# Mutational analysis of an antibody Fv designed against HypC

The starting design was an antibody Fv modelled against the hydrogenase expression/formation protein HypC from Alphaproteobacteria. All structures and binding effects here are computational predictions, not experimental findings.

Target sequence: MCMGIPMKVREVGFGYAVCDDRGAERIIDTMLVGEVKQDDWLLVFIDAAREVIAEEDALKIRDALKAVQLAMIGDGNLDHLFADLTNVAPAQSDK

Starting design: VH: QVQLQQPGAELVKPGASVKLSCKASGYIFTIYYMNWVKQRPGQGLEWIGNIAPRNGKTNYNEKFKRKATLTVDTSSSTAYMQLSSLTSDDSAVYYCVRFDLLHRGRSYWGQGTLVTVSA VL: DIVMTQAAPSVSVTPGESVSISCRSSKSLVISVGEIMLYWFLQRPGQSPQLLIYRASNRVSGVPDRFSGSGSGTAFTLRISRVEAEDVGVYYCLQGAQSVPTFGAGTKLELK

This is the structural model for those sequences.
């Protein structure tokens, strides 16, 4: 199961957005979402955006992904945050 | 086996409105934008706008914002375009199109609906 | 809006020979990651348009290799070698570098 990666939009065109993916530029297919504007946050699976999300939610997801990465390297003070986040049911898609 | 089915022709009077349909099959309708393109004889192709069936959000070419209204009915996998206040300039073939241009390099076109505005 | 210009409204070619179709844009179609957002369509008589080339030089699966696209920036060419009767129709370029895509006026390919 792919995890959704939050990415910030830098540039938009017909059916695509150029996004910042943790410091790297990526071209993202926007065929599943409506209007996309510069500075929007997208939830991206592989190379396609599935949802425009609020910045607050994007930052929470980013922090959760960072905590998972840190937990895979070793234990730390983030285990309580990671456990808290992993106990939240995944967002369900109506698709 | 992606198919976009459009009625072949509509004859309408100046000043009236017409609602064109595009019934999609062979794919998950809510995944892709539905685009609309106008072709007048001898004048080439113009992009009118598109609609995201998942949430109904639209993007319009400014030239057509006051002419066209895009909607969808996801229960029937059908996209609609309403053209209002028809004039002879609106006489054209109108296509619905699913573009998948970025990574897959594909496009799927309906057969087009010929709209004739005749007094 | 980006204006797309196909200066030749038609070209004539002898079957079996090659032809080039030109398209120019009023602004660069190269986006920040280096991709070129230019597309070529063919509309055969009585048919809907079909995509031949995407992102300037990529041939759609099933399109014969005698079709090739090239160019960058604001100048683009579709080359058709060994032209056949099935190639007759109108060729359109399309830019997708902006949110509102725009087509060229088309170039009609005719056989001599």
């Amino acid at each position: 199961m792919c995890m959704g990666i939050p990415m910030k939009v830098r540039e938009v065109g017909f059916g695509y957005a150029v996004c910042d993916d943790r410091g790297a530029e990526r071209i993202i297919d926007t065929m599943l979402v409506g209007e996309v504007k510069q500075d929007d946050w997208l939830l991206v699976f592989i190379d396609a955006a599935r949802e425009v999300i609020a910045e607050e939610d994007a930052l929470k997801i980013r922090d959760a992904l960072k905590a998972v990465q840190l937990a895979m390297i070793g234990d730390g003070n983030l285990d309580h945050l990671f456990a808290d986040l992993t106990n939240v049911a995944p967002a369900q898609s109506d698709k | 086996q992606v198919q976009l089915q459009q009625p072949g022709a509509e004859l309408v009077k100046p000043g009236a409105s017409v609602k064109l349909s595009c019934k999609a099959s062979g794919y998950i309708f809510t995944i892709y934008y539905m685009n609309w393109v106008k072709q007048r004889p001898g004048q080439g192709l113009e992009w009118i706008g598109n609609i995201a069936p998942r949430n109904g959000k639209t993007n319009y070419n400014e030239k057509f914002k006051r002419k066209a209204t895009l909607t969808v009915d996801t229960s029937s996998s059908t996209a609609y375009m309403q053209l209002s206040s028809l004039t002879s300039d609106d006489s054209a073939v109108y296509y619905c199109v699913r573009f998948d241009l970025l990574h897959r390099g594909r496009s799927y076109w309906g057969q087009g609906t010929l709209v004739t505005v005749s007094a | 809006d980006i204006v797309m210009t196909q200066a030749a409204p038609s070209v004539s070619v002898t079957p079996g020979e090659s032809v080039s179709i030109s398209c120019r844009s009023s602004k660069s179609l190269v986006i920040s990651v280096g991709e070129i957002m230019l597309y070529w369509f063919l509309q055969r008589p009585g048919q809907s348009p079909q995509l031949l080339i995407y992102r300037a030089s990529n041939r759609v699966s099933g399109v014969p290799d005698r079709f090739s696209g090239s160019g960058s920036g604001t100048a683009f060419t579709l080359r058709i070698s060994r032209v056949e009767a099935e190639d007759v129709g109108v060729y359109y370029c399309l830019q997708g570098a902006q949110s509102v895509p725009t087509f060229g006026a088309g170039t009609k390919l005719e056989l001599k």

Numbering is sequential along each chain. Binder residues carry HC (heavy chain) or LC (light chain).

Target Phe14 lay among HC Trp47, Phe99 and Leu101 and LC Pro101, with its backbone hydrogen-bonded to CDR-L3. CDR-L1 and HC Leu102 covered the strands bearing target Tyr16 and Ile27, while CDR-H1 met the target loop from Met31 to Gly34. Each round was compared with the baseline, the best design up to that point.

## 1. HC position 103

The model returned unaltered binding for arginine in place of HC His103, and the baseline stood. In CDR-H3, histidine had rested against target Asp47. The longer, positive arginine added a salt bridge to it and a hydrogen bond to the target Ile27 backbone. Desolvation costs may have offset these bonds.

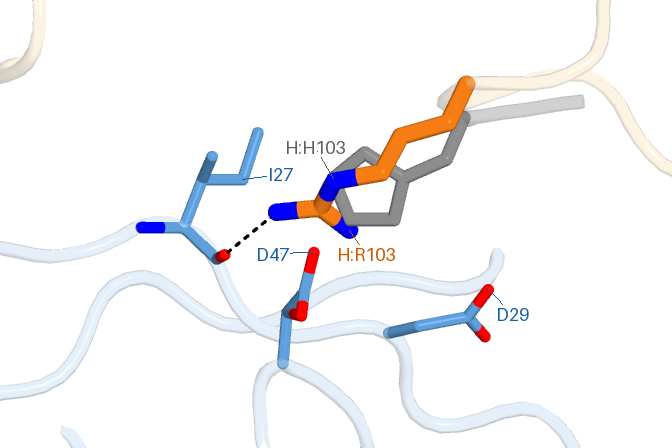
Arginine (orange) in place of HC His103 (gray), with target Ile27, Asp29 and Asp47 (blue). Here and below, any dashes link polar atoms that lie close in one sampled model; the description keeps to bonds found in a majority of the models.

## 2. LC position 32

Checked in silico, aspartate in place of LC Ser32 looked like a downgrade and was dropped. The CDR-L1 serine had hydrogen-bonded to target Glu11, whereas aspartate put a negative charge beside it, making repulsion the likely cause. HC Tyr33 also lost its hold on target Val33.

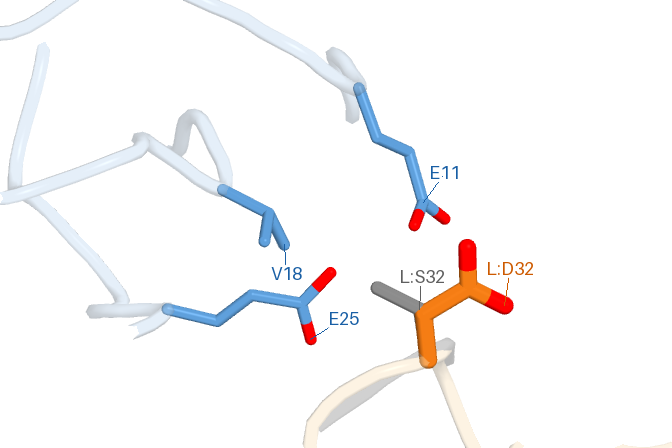
Aspartate in place of LC Ser32, with target Glu11, Val18 and Glu25.

## 3. HC position 32

With phenylalanine in place of HC Tyr32, computed affinity was on par with the baseline, which was retained. Tyrosine in CDR-H1 had leaned on target Met31; phenylalanine only grazed it, while HC His103 gained a hydrogen bond to target Asp47. The hydroxyl appeared dispensable.

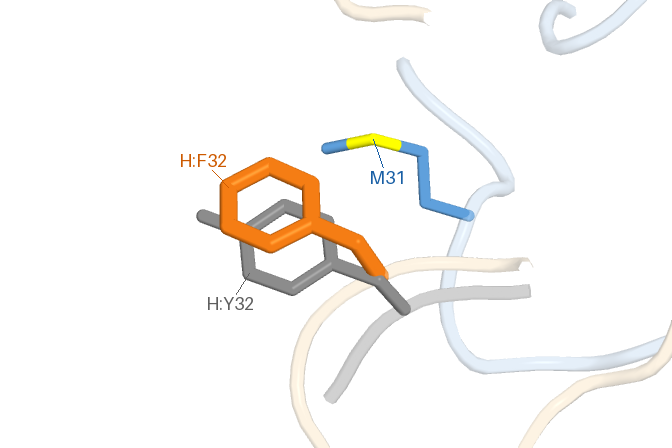
Phenylalanine in place of HC Tyr32, with target Met31.

## 4. HC position 33

Phenylalanine in place of HC Tyr33 was a probable wash and was not adopted. This CDR-H1 ring stayed against target Met31 and Val33, but lost contact with Gly34 and the hydrogen bonds to that loop's backbone. Nonpolar contact may have mattered more than those bonds.

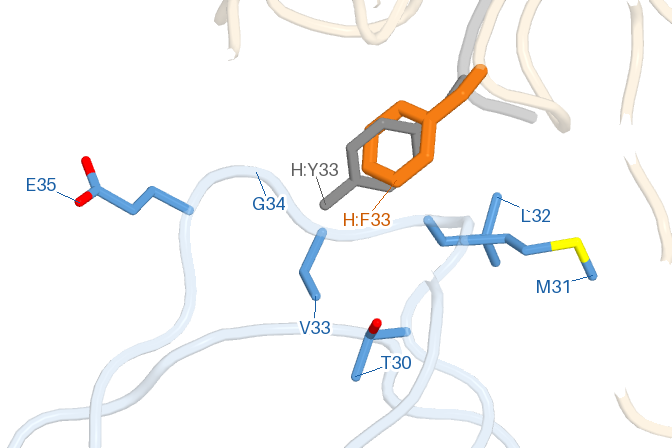
Phenylalanine in place of HC Tyr33, with the target segment from Thr30 to Glu35.

## 5. HC positions 31 and 103

Introducing glycine in place of HC Ile31 together with arginine in place of HC His103 improved predicted binding, and the pair became the baseline. Glycine in CDR-H1 gave up isoleucine's packing against target Leu32, only brushing it and Met31. Arginine again bonded to target Asp47 and the Ile27 backbone, and HC Asp100 reached target Met31. Arginine alone had been neutral, suggesting that glycine contributed, perhaps by letting the loop settle, but glycine was never tested separately.

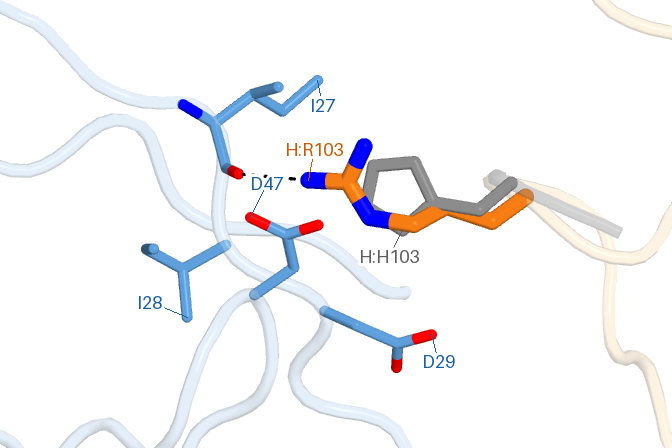
Arginine in place of HC His103, with target Ile27, Ile28, Asp29 and Asp47.

## 6. LC position 96

Taken on its own, isoleucine in place of LC Gly96 appeared to favor binding in the model and was carried forward. The CDR-L3 glycine had offered only a backbone hydrogen bond to target Phe14. Isoleucine kept it, packed against target Phe14 and Tyr16, and took over from LC Ala97 in hydrogen-bonding to Tyr16 through its backbone. Covering these aromatic residues plausibly outweighed the loss of HC Leu101's contact with target Phe14 and HC Asp100's with target Met31.

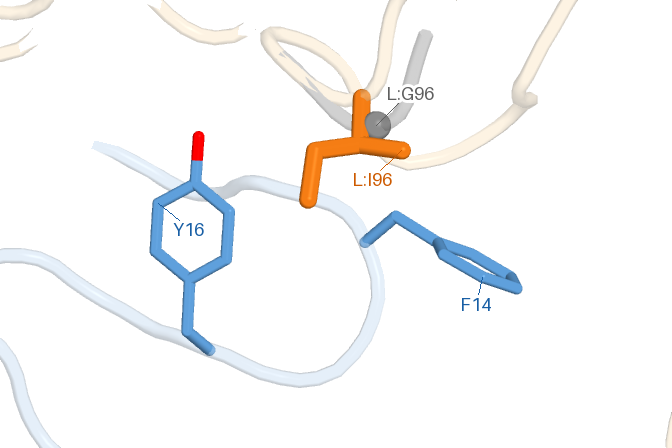
Isoleucine in place of LC Gly96, with target Phe14 and Tyr16.

## 7. HC position 102

The model returned impaired binding for aspartate in place of HC Leu102, so leucine stayed. From CDR-H3 it had covered target Tyr16, Ile27 and Asp29. Aspartate lost that packing and brought like charge near Asp29, both probably costly. HC Tyr32 also left target Met31, and HC Arg103 lost its bond to target Ile27, although LC Ile31 and LC Glu35 gained contact with Ile27.

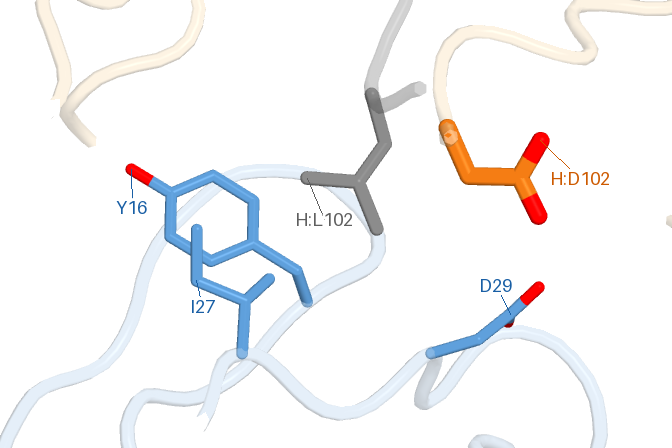
Aspartate in place of HC Leu102, with target Tyr16, Ile27 and Asp29.

## 8. HC position 103

Checked in silico, tryptophan in place of HC Arg103 looked like a wash, and arginine remained. Tryptophan exchanged the salt bridge to target Asp47 and the hydrogen bond to target Ile27 for packing against Ile27. As in round 1, the salt bridge seemed to confer little net advantage.

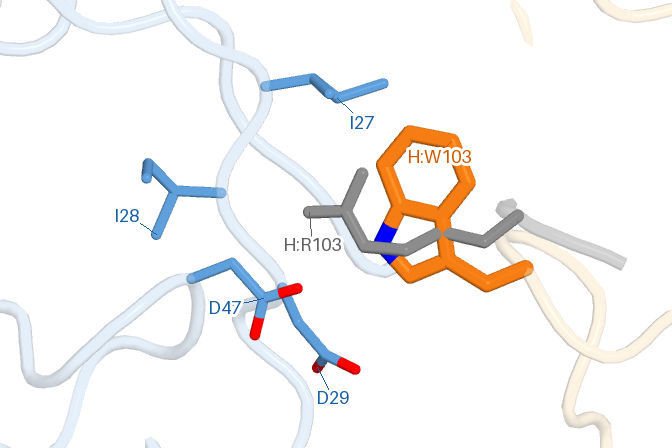
Tryptophan in place of HC Arg103, with target Ile27, Ile28, Asp29 and Asp47.

## 9. LC position 101

With alanine in place of LC Pro101, computed affinity improved greatly, establishing a new baseline. Both residues touched target Phe14 from CDR-L3, so the local contact did not explain the gain. Elsewhere, HC Tyr33 reached target Gly15, HC Lys57 met target Gly34, and HC Asn55 bonded to the target Val33 backbone, while LC Ile96 lost its backbone bond to target Phe14. Removing proline's rigid ring may have let the Fv seat differently.

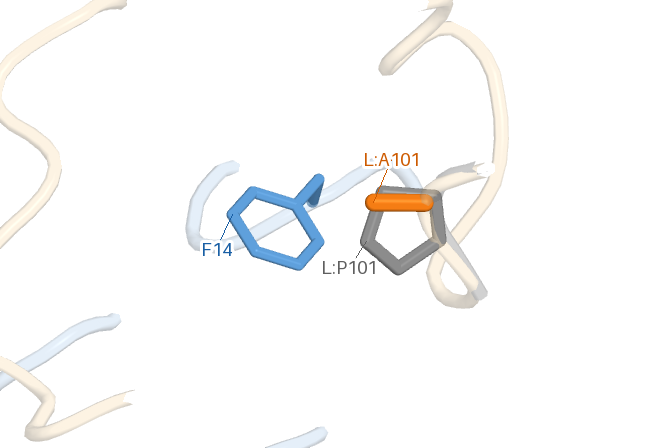
Alanine in place of LC Pro101, with target Phe14.

## 10. HC position 33

Alanine in place of HC Tyr33 was a probable impairment and was rejected. Tyrosine now spanned target Gly15, Met31 and Gly34 and bonded to the target Glu35 backbone; alanine reached only Met31. HC Tyr32 and Arg54 also lost contacts with this loop. New links from HC Ala52 and Asn55 to target Leu32, and from HC Arg103 to target Asp47, apparently could not compensate for the lost bulk.

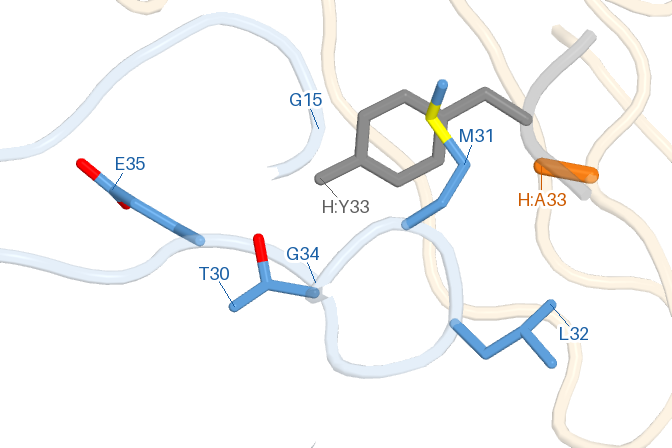
Alanine in place of HC Tyr33, with target Gly15, Thr30, Met31, Leu32, Gly34 and Glu35.

## 11. LC position 33

Introducing tyrosine in place of LC Val33 produced no appreciable shift in predicted binding, and valine was kept. The CDR-L1 valine had touched target Val18, Glu25 and Ile27. Tyrosine retained Glu25 and Ile27 but not Val18, and LC Ile31 lost contact with target Ile27. The larger side chain seemed tolerated without fitting better.

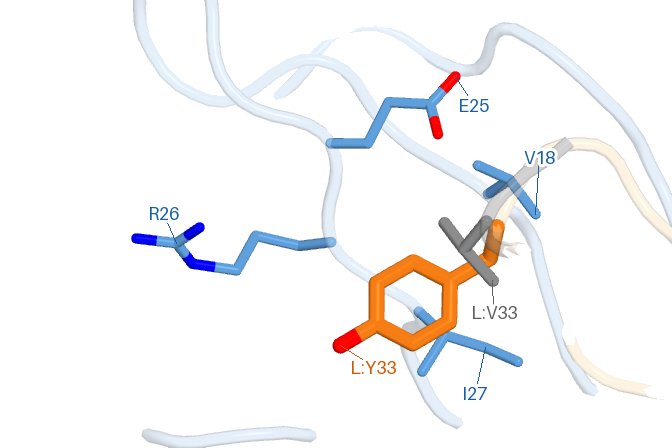
Tyrosine in place of LC Val33, with target Val18, Glu25, Arg26 and Ile27.

## 12. HC position 50

Taken on its own, aspartate in place of HC Asn50 appeared binding-neutral in the model and was not retained. Both residues merely skirted target Phe14 from CDR-H2. Unlike the aspartates in rounds 2 and 7, this one showed no close approach to a target acid, which may explain the tolerance.

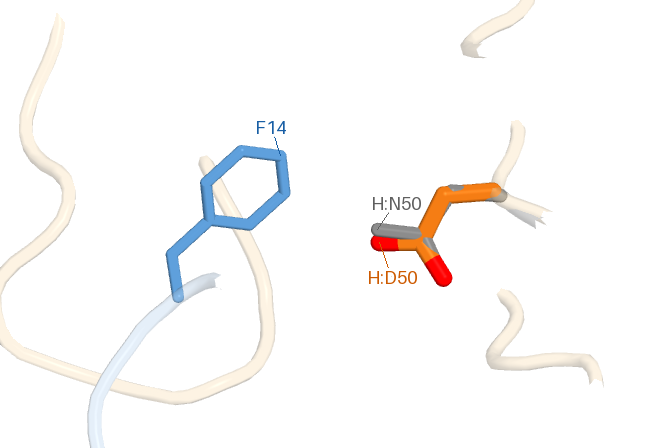
Aspartate in place of HC Asn50, with target Phe14.

## 13. HC position 33

The model returned essentially unaltered binding for leucine in place of HC Tyr33, and tyrosine stayed. Leucine kept only the contact with target Met31. HC Lys57 left target Gly34, and HC Arg54 lost its bond to target Leu32 but also an unfavorable proximity to target Arg50. Alanine too had touched only Met31, so the contacts did not clearly separate them. Together with phenylalanine, the results suggested a need for hydrophobic bulk.

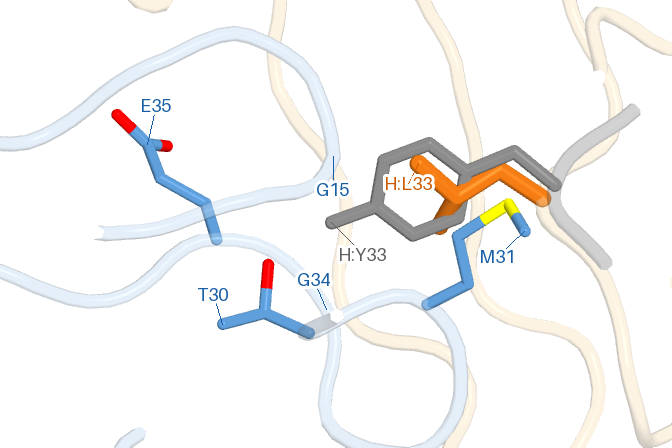
Leucine in place of HC Tyr33, with target Gly15, Thr30, Met31, Gly34 and Glu35.

## 14. HC position 99 and LC position 99

Checked in silico, valine in place of HC Phe99 combined with phenylalanine in place of LC Ser99 looked like a severe downgrade, and both were discarded. In CDR-H3, valine lost the ring's packing against target Phe14 and made no stable target contact. In CDR-L3, phenylalanine still touched target Glu35 but lacked serine's hydrogen bond to it. HC Tyr32 and Tyr33 also loosened from the target loop, although HC Arg103 regained its salt bridge to target Asp47. Either mutation, or both, could have been responsible.

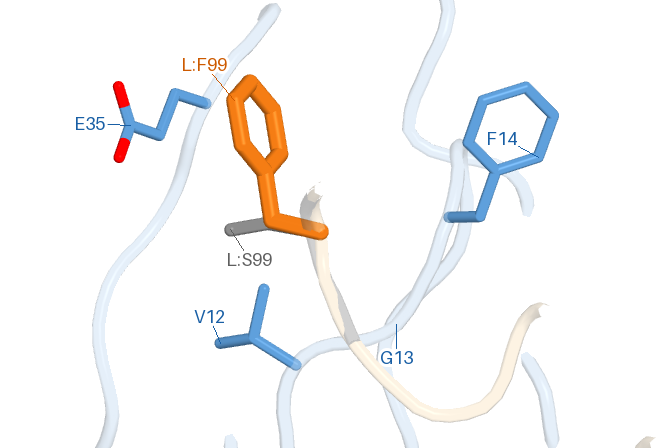
Phenylalanine in place of LC Ser99, with target Val12, Gly13, Phe14 and Glu35.

## 15. LC position 98

With isoleucine in place of LC Gln98, computed affinity matched the baseline closely, and glutamine was kept. Both residues bonded to target Phe14 backbone to backbone, an interaction of CDR-L3 that probably depended little on the side chain.

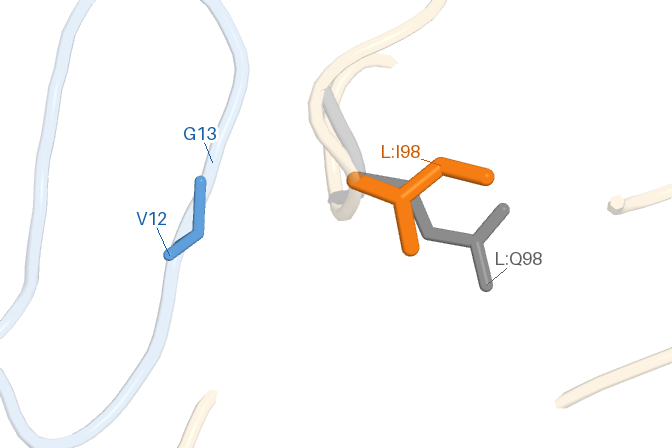
Isoleucine in place of LC Gln98, with target Val12 and Gly13.

## Final design and the target's preferences

The best design, from round 9, carried HC Gly31, HC Arg103, LC Ile96 and LC Ala101. It was predicted to bind far better than the start, with a confidently modelled interface.

Final design: VH: QVQLQQPGAELVKPGASVKLSCKASGYIFTGYYMNWVKQRPGQGLEWIGNIAPRNGKTNYNEKFKRKATLTVDTSSSTAYMQLSSLTSDDSAVYYCVRFDLLRRGRSYWGQGTLVTVSA VL: DIVMTQAAPSVSVTPGESVSISCRSSKSLVISVGEIMLYWFLQRPGQSPQLLIYRASNRVSGVPDRFSGSGSGTAFTLRISRVEAEDVGVYYCLQIAQSVATFGAGTKLELK

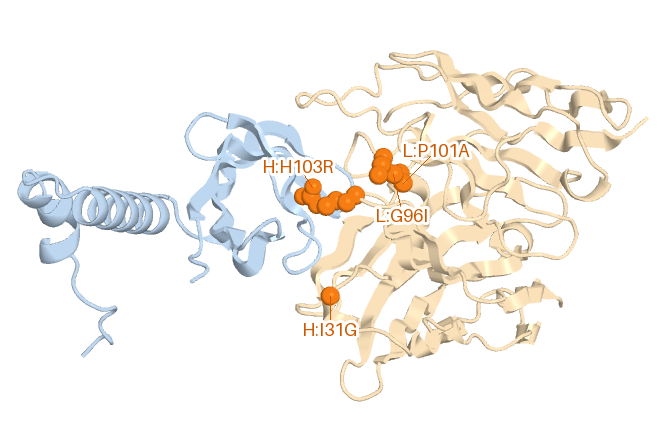
The final complex, with the target pale blue, the binder pale orange and the side chains that differ from the start as orange spheres.

The predictions favored a hydrophobic enclosure for target Phe14, formed by HC Trp47 and Phe99 with LC Ile96 and Ala101. Alanine was strongly preferred to proline at LC 101, and isoleucine to glycine at LC 96. Leucine at HC 102 suited target Tyr16 and Ile27, and the target loop around Met31 favored a sizable hydrophobic residue at HC 33, whether tyrosine, phenylalanine or leucine.

Serines at LC 32 and LC 99 supplied hydrogen bonds to target Glu11 and Glu35, respectively. HC Gly31 and Arg103 were supported only as a pair, and HC 32, 50 and 103 and LC 33 and 98 tolerated the alternatives tried. The predictions argued against acidic residues facing target Glu11 or Asp29, against trimming HC 33 to alanine, and against combining valine at HC 99 with phenylalanine at LC 99.